Substitutions in a nanobody designed against ferrous iron transport protein A

The target is ferrous iron transport protein A from Bifidobacterium.

Target sequence: MSNQKFRSTPGRAPAGQTPDGKPLTVRDCPLHVDATITGIRLDPQHRFRMLELGLRVGTTIRVTQRSNAGGRVVARGPERIALDGQTAASILLNLK

Starting nanobody, numbered sequentially along the chain: EVQLVESGGGLVQAGGSLRLSCVASGITVGTAYLAWYRQPPGNERDWVATIIKSKTDYADSVKGRFTVSRDNAKNTLYLQMNSLEPEDTATYYCWDFRKRIWGQGTLVTVSS

Here is the predicted structure of the unmutated complex.
Amino acid sequence: MSNQKFRSTPGRAPAGQTPDGKPLTVRDCPLHVDATITGIRLDPQHRFRMLELGLRVGTTIRVTQRSNAGGRVVARGPERIALDGQTAASILLNLK
Amino acid sequence: EVQLVESGGGLVQAGGSLRLSCVASGITVGTAYLAWYRQPPGNERDWVATIIKSKTDYADSVKGRFTVSRDNAKNTLYLQMNSLEPEDTATYYCWDFRKRIWGQGTLVTVSS
Repeated sequence: MSNQKFRSTPGRAPAGQTPDGKPLTVRDCPLHVDATITGIRLDPQHRFRMLELGLRVGTTIRVTQRSNAGGRVVARGPERIALDGQTAASILLNLK
Repeated sequence: EVQLVESGGGLVQAGGSLRLSCVASGITVGTAYLAWYRQPPGNERDWVATIIKSKTDYADSVKGRFTVSRDNAKNTLYLQMNSLEPEDTATYYCWDFRKRIWGQGTLVTVSS
């Protein structure tokens, strides 16, 4: 009898879960807390798009809203930037 | 040295209520960035609720039914769960965002 549950399916445990030591991501960030981008693990095209939006290592952001499918809205100063769930899971943070 | 210990899980009928506790040591619950997550059988851990300073926040699926709170004197985080549904069946974990530490979990089973 199969459990019909597969570990390999989407929806794995959020990045940054202890004890695995994984860093916190935009997807896992609590709302309305300042955080600093420490890494961006995206392909070159998406990384360039993040840079165009002003999101790079060293940028301070706050997650202000959650959306469907793991999406997040981040504030960078007066700007609000909507990120899909895959992108949000790929941007690494330290909380301030 | 930092520990989070969940308790209060058990078997409860649909429509019932249960209160979970997460007793902390090595951190101060009153200033920590804390959350409840749950892991349904065979599924990933899902976020349930967050409490940071005086702000609370909830997953849509539990709003109006669950309440997160804390008792600073007992260094304990609580999750009051009301109007429980079979879909709430899961192992419930408390989580500290800054220390990145899980508790061991407490199982909640909601029967129909």

All structures and effects on binding are computed estimates, untested by experiment.

The first mutant has phenylalanine in place of the binder's Tyr33, which rests on target Val33 and Leu95, and histidine in place of Tyr58, which grazes target Arg66. We would expect binding on par with the starting design, which is retained. In a shifted pose, Phe33 keeps only Leu95 and His58 has no steady partner, while binder Arg100 gains target Pro23. Neither hydroxyl seems essential.

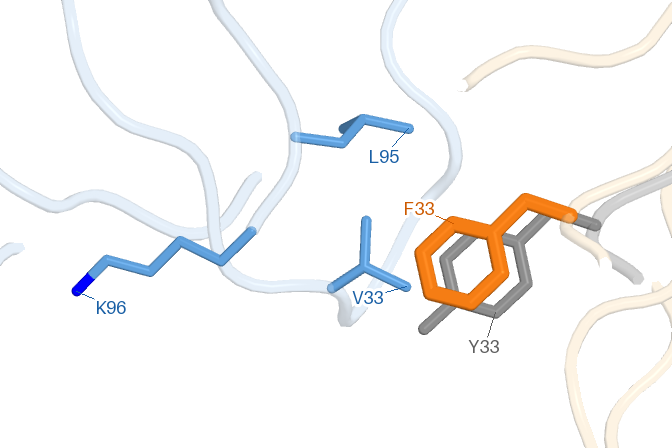
Phenylalanine (orange) replaces Tyr33 (gray) beside target Val33, Leu95 and Lys96 (blue). The close-ups each come from a single predicted structure, whose polar contacts are dashed; some don't hold up in repeat predictions, and the text doesn't count them.

Next, tryptophan replaces Lys55, which brushes target His32, and alanine replaces Phe97, which lies against target Pro30 and Leu95. The prediction is greatly weakened binding. No reliable pose emerges, perhaps because a methyl group cannot cover the nonpolar patch as a ring does.

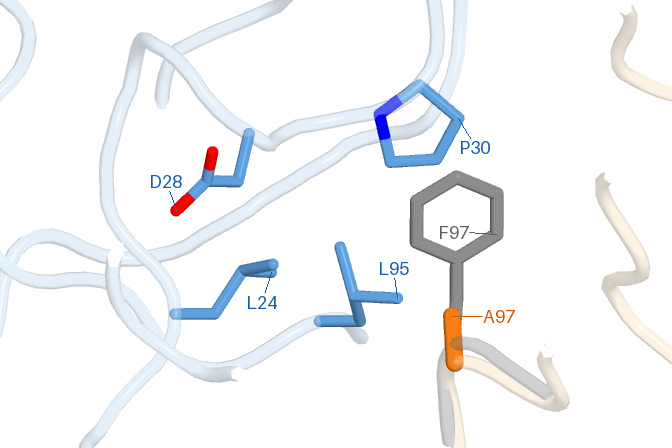
Alanine in place of Phe97, overlaid on the earlier pose, with target Pro30 and Leu95.

Isoleucine in place of Phe97 comes with lysine in place of Arg100, which hydrogen-bonds to the backbone of target Lys22. With this pair, the binder is expected to bind far less tightly. Its placement is uncertain, but conserving hydrophobicity and charge at these CDR3 positions appears insufficient.

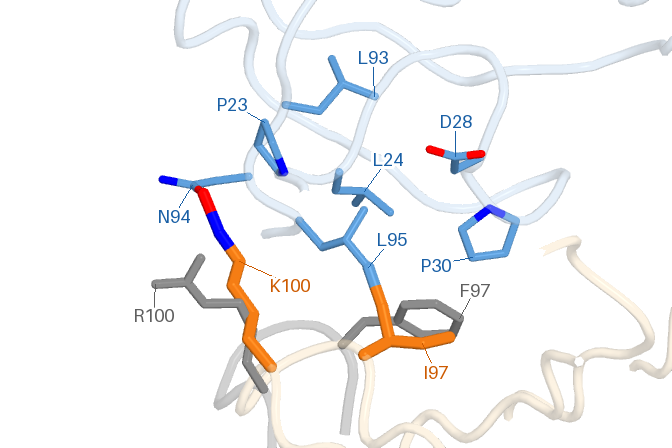
Lysine and isoleucine in place of Arg100 and Phe97, near target Pro23, Pro30 and Leu95.

Arginine replaces Asp57, which forms a salt bridge with target Arg66, while aspartate replaces Tyr58 and histidine replaces Phe97. Predicted affinity comes out far behind the starting design's. No dependable structure shows why, though arginine facing arginine and a polar ring on a nonpolar patch are both plausible costs.

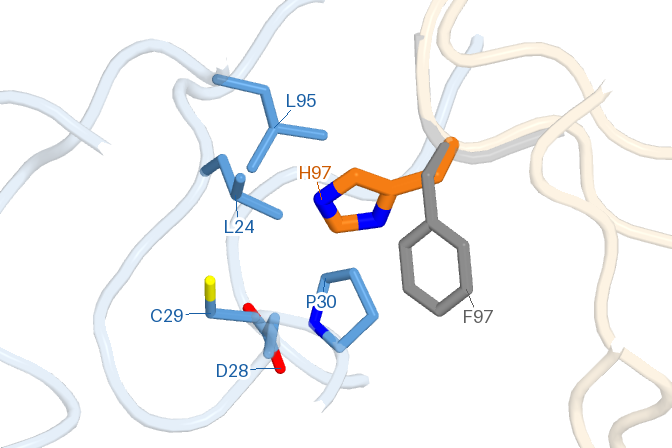
Histidine in place of Phe97, overlaid on the earlier pose, with target Pro30 and Leu95.

Phenylalanine in place of Tyr33 returns, with proline in place of the salt-bridging Asp57 and valine in place of Ile101, which has no lasting target contact. We would expect much weaker binding. The pose is unresolved. Since Phe33 is tolerated in the first mutant, suspicion falls on proline, which removes a charge and constrains the backbone.

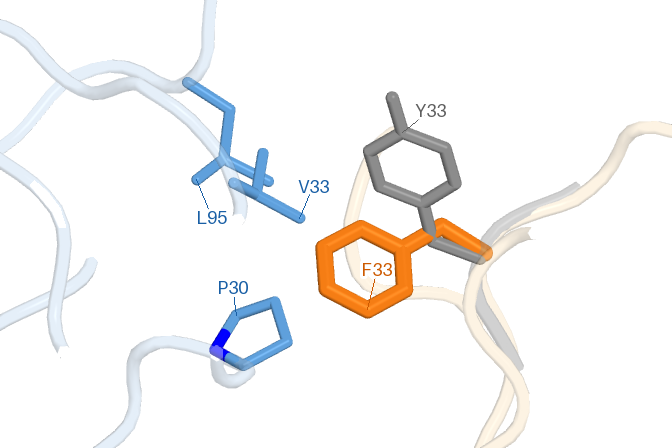
Phenylalanine in place of Tyr33, overlaid on the earlier pose, with target Val33 and Leu95.

Asparagine replaces Tyr58, at the edge of target Arg66, and glycine replaces Phe97, over target Pro30 and Leu95. Binding is predicted to weaken sharply. The binder finds no convincing position; glycine may both empty the patch and loosen CDR3.

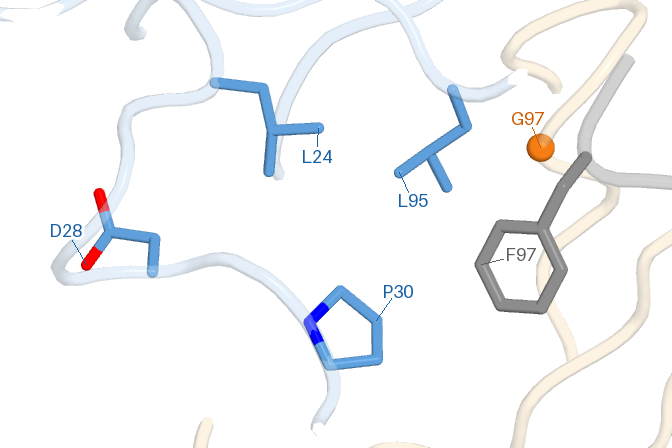
Glycine in place of Phe97, near target Leu24, Pro30 and Leu95.

Phenylalanine replaces Trp95, which sits against target Thr18, and glutamates replace both Ile101 and the hydrogen-bonding Arg100. The binder is expected to hold far less tightly. Without a trustworthy pose, the smaller ring and the added negative charge both remain possible causes.

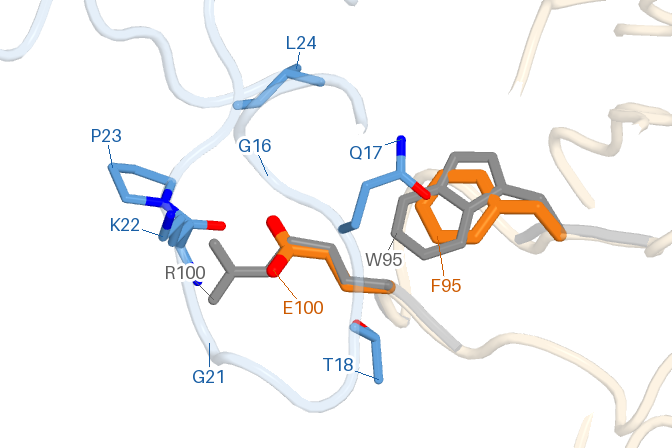
Glutamate and phenylalanine in place of Arg100 and Trp95, overlaid on the earlier pose, with target Thr18 and Lys22.

Still on the starting design, valine in place of Arg100 changes the side chain that reaches the backbone of target Lys22. Computed affinity comes out ahead, making this the best design so far. Val100 settles against target Gln17, and in the shifted pose binder Arg45 hydrogen-bonds to the backbone of target Pro19. A compact, uncharged side chain may let this target loop seat better.

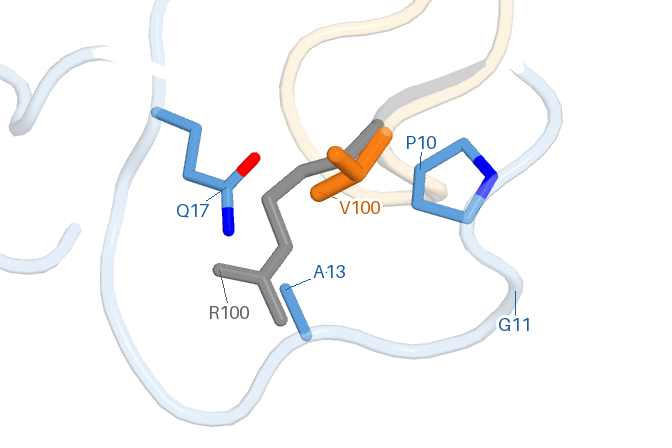
Valine in place of Arg100, near target Ala13 and Gln17, with the old binder overlaid on the new pose.

With Val100 carried forward, tyrosine replaces Asp57, which now touches target Leu31 as well as Arg66, and arginine replaces Lys99, which has no steady partner. We would expect binding much weaker than that of the best design so far. No clear pose results, and the missing salt bridge is the likelier cause.

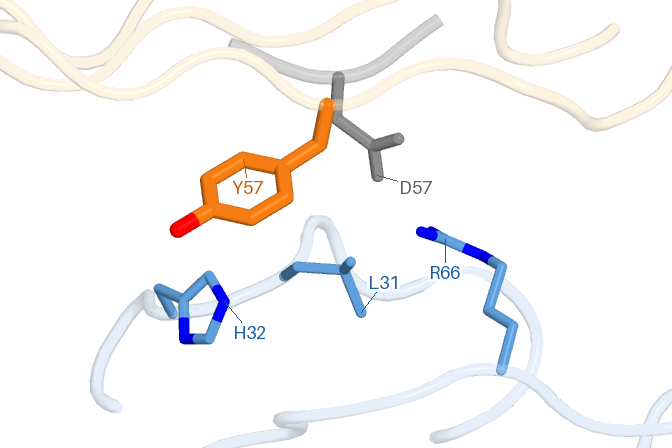
Tyrosine in place of Asp57, near target Leu31, His32 and Arg66.

Tryptophan is tried alone in place of Tyr33, which now only skims target Val33, Leu95 and Lys96. The prediction is weakened binding, and tyrosine stays. The pose shifts and Trp33 lies more fully against Val33 and Leu95, so the contacts do not explain the loss.

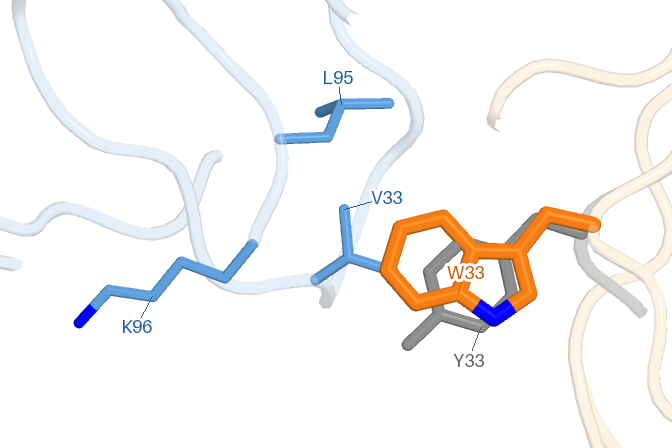
Tryptophan in place of Tyr33, near target Val33, Leu95 and Lys96.

Phenylalanine replaces Lys55, now resting on target His32, and tryptophan replaces Phe97, on target Pro30 and Leu95. With these, the binder is expected to bind more tightly, and both are kept. As the pose adjusts, the old contacts persist, while Phe55 adds target Leu31 and Trp97 adds target Leu24. Either ring, or both, may help by burying more nonpolar surface.

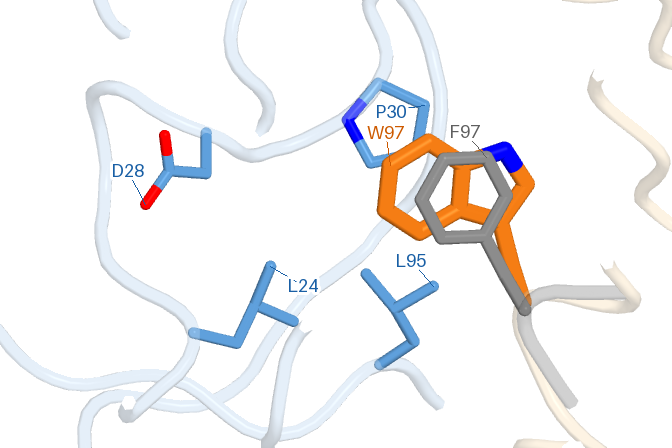
Tryptophan in place of Phe97, near target Leu24, Pro30 and Leu95.

Methionine alone replaces Asp57, the partner of target Arg66. Modeled affinity falls far behind the best design so far. Met57 touches target Leu31, but the salt bridge is gone. In the shifted pose, binder Glu44 also loses its bridge to target Lys22, and binder Arg45 its hydrogen bonds to target Pro19 and Asp20. Nonpolar contact seems a poor exchange for the charge pair.

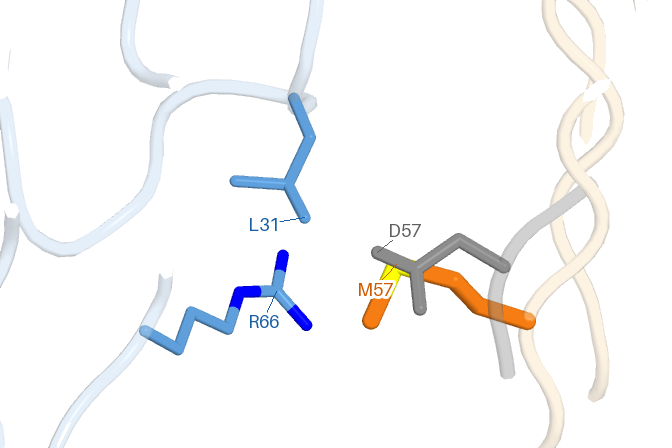
Methionine in place of Asp57, near target Leu31 and Arg66.

Leucine takes the place of Trp95, which now spans target Gln17, Thr18 and Pro19. We would expect far weaker binding. Leu95 reaches only Pro19, and binder Tyr37 and Arg45 lose their hold on that proline, although binder Trp97 gains contact with the loop. The broad indole probably positions this stretch of the target for its other partners.

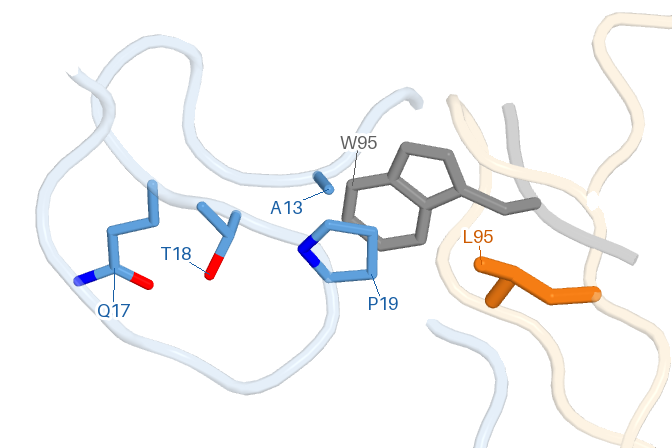
Leucine in place of Trp95, near target Gln17, Thr18 and Pro19.

Tryptophan again replaces Tyr33, currently against target Val33, along with serine in place of Gly30 and arginine in place of Lys53, neither in steady contact. Predicted binding improves, and all three are carried forward. The pose shifts and Trp33 covers target Val33 and Leu95, while Ser30 and Arg53 remain unengaged. Trp33 makes the same contacts in its earlier, unfavorable test, so the difference may lie in its companions or in the intervening Phe55 and Trp97.

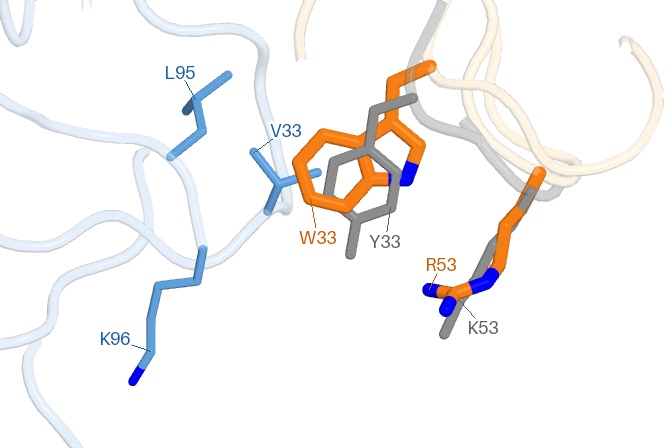
Tryptophan and arginine in place of Tyr33 and Lys53, with target Val33, Leu95 and Lys96.

On this design, tyrosine alone replaces Asp57, still paired with target Arg66. The binder is expected to bind much less tightly. It cannot be placed with confidence, which suggests that a phenol is no substitute for the carboxylate.

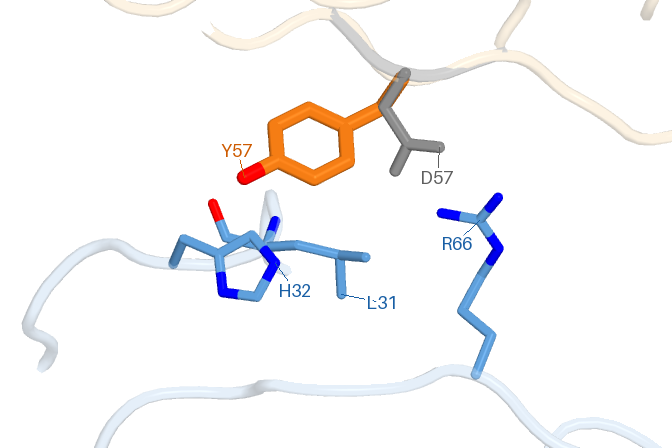
Tyrosine in place of Asp57, overlaid on the earlier pose, with target Leu31 and Arg66.

Asparagine in place of Asp57 accompanies leucine in place of Val100, which nestles against target Pro14, Ala15 and Gln17. Estimated affinity comes out far behind. The pose is indeterminate; asparagine keeps aspartate's shape without its charge, and leucine may crowd the loop.

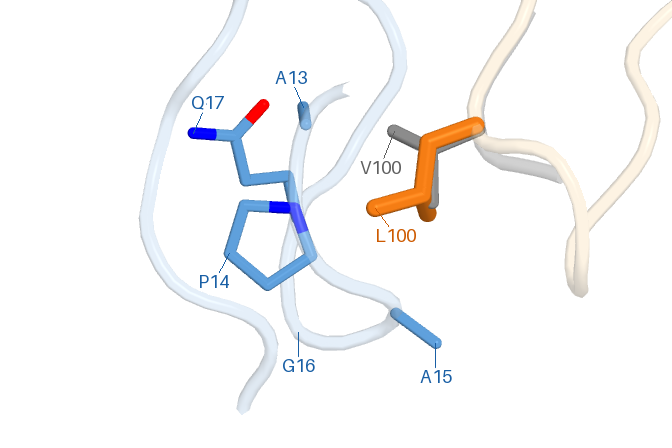
Leucine in place of Val100, overlaid on the earlier pose, with target Pro14, Ala15 and Gln17.

Leucine replaces Ile52, which contacts target Pro30 and Val33, and asparagine replaces Trp95, which lies along target Gln17 to Pro19. We would expect much weaker binding. No reliable complex emerges. Losing the indole could suffice to explain this, leaving the effect of Leu52 unknown.

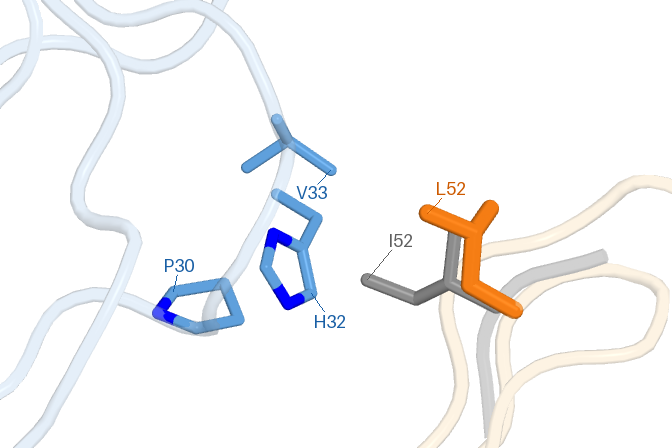
Leucine in place of Ile52, overlaid on the earlier pose, with target Pro30, His32 and Val33.

Asparagine replaces Thr50, which grazes target Pro30; tyrosine replaces Phe55, on target Leu31 and His32; and isoleucine replaces Lys99, near the like charge of target Arg12. The prediction is greatly weakened binding. The binder adopts a different pose in which none of the new residues holds a contact. Any relief of repulsion seems outweighed, though no single substitution can be blamed.

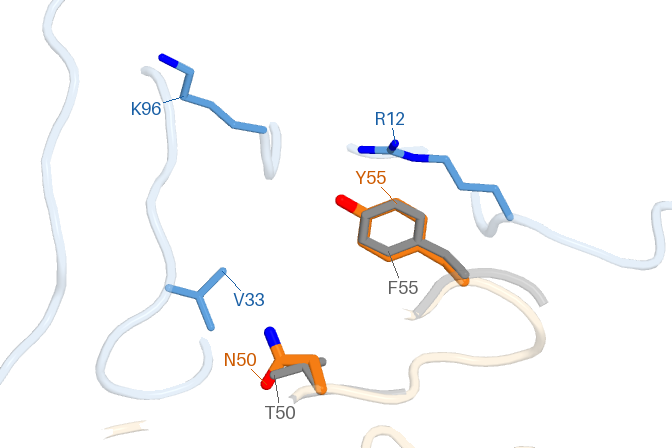
Tyrosine and asparagine in place of Phe55 and Thr50, with target Arg12, Val33 and Lys96 and the old binder overlaid on the new pose.

Histidine alone replaces Asp57, opposite target Arg66. Computed affinity comes out far behind the best design so far. His57 meets target Leu31, but as the pose shifts binder Phe55 loses that leucine and binder Tyr58 loses its backbone hydrogen bond to Arg66. The salt bridge probably holds the neighboring CDR2 contacts in register.

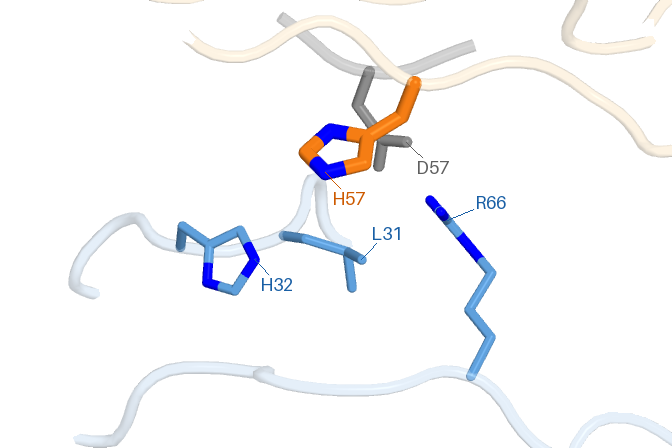
Histidine in place of Asp57, near target Leu31, His32 and Arg66.

The best design overall carries Ser30, Trp33, Arg53, Phe55, Trp97 and Val100. It is predicted to bind far better than the starting design, with moderate confidence in the modeled interface.

Final sequence: EVQLVESGGGLVQAGGSLRLSCVASGITVSTAWLAWYRQPPGNERDWVATIIRSFTDYADSVKGRFTVSRDNAKNTLYLQMNSLEPEDTATYYCWDWRKVIWGQGTLVTVSS

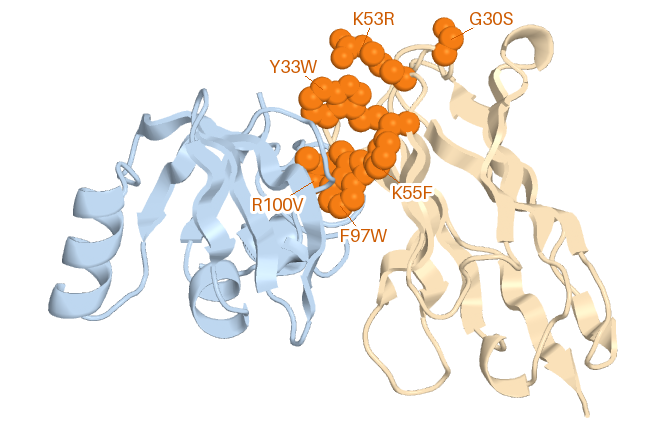
The final complex, with the target pale blue, the binder pale orange and the substituted side chains as orange spheres.

The predictions most clearly favor keeping binder Asp57, paired with target Arg66, and binder Trp95, spread across target Gln17 to Pro19. Methionine, tyrosine or histidine at 57, or leucine at 95, is enough for a large predicted loss. The binder's framework supports both sites, with Trp47 on target Arg66 and Tyr37, Glu44 and Arg45 along target Pro19 to Lys22.

Over target Pro30 to Val33 and Leu95, the predictions favor nonpolar, mostly aromatic cover, supplied by binder Ile52, Phe55 and Trp97, with Trp33 favored only in combination with other substitutions. At binder position 100, compact valine suits target Pro14, Ala15 and Gln17 better than arginine does. The changes to avoid are removing the negative charge at 57, shrinking the ring at 95 and, on the evidence of combined substitutions only, putting a small, aliphatic or polar residue at 97.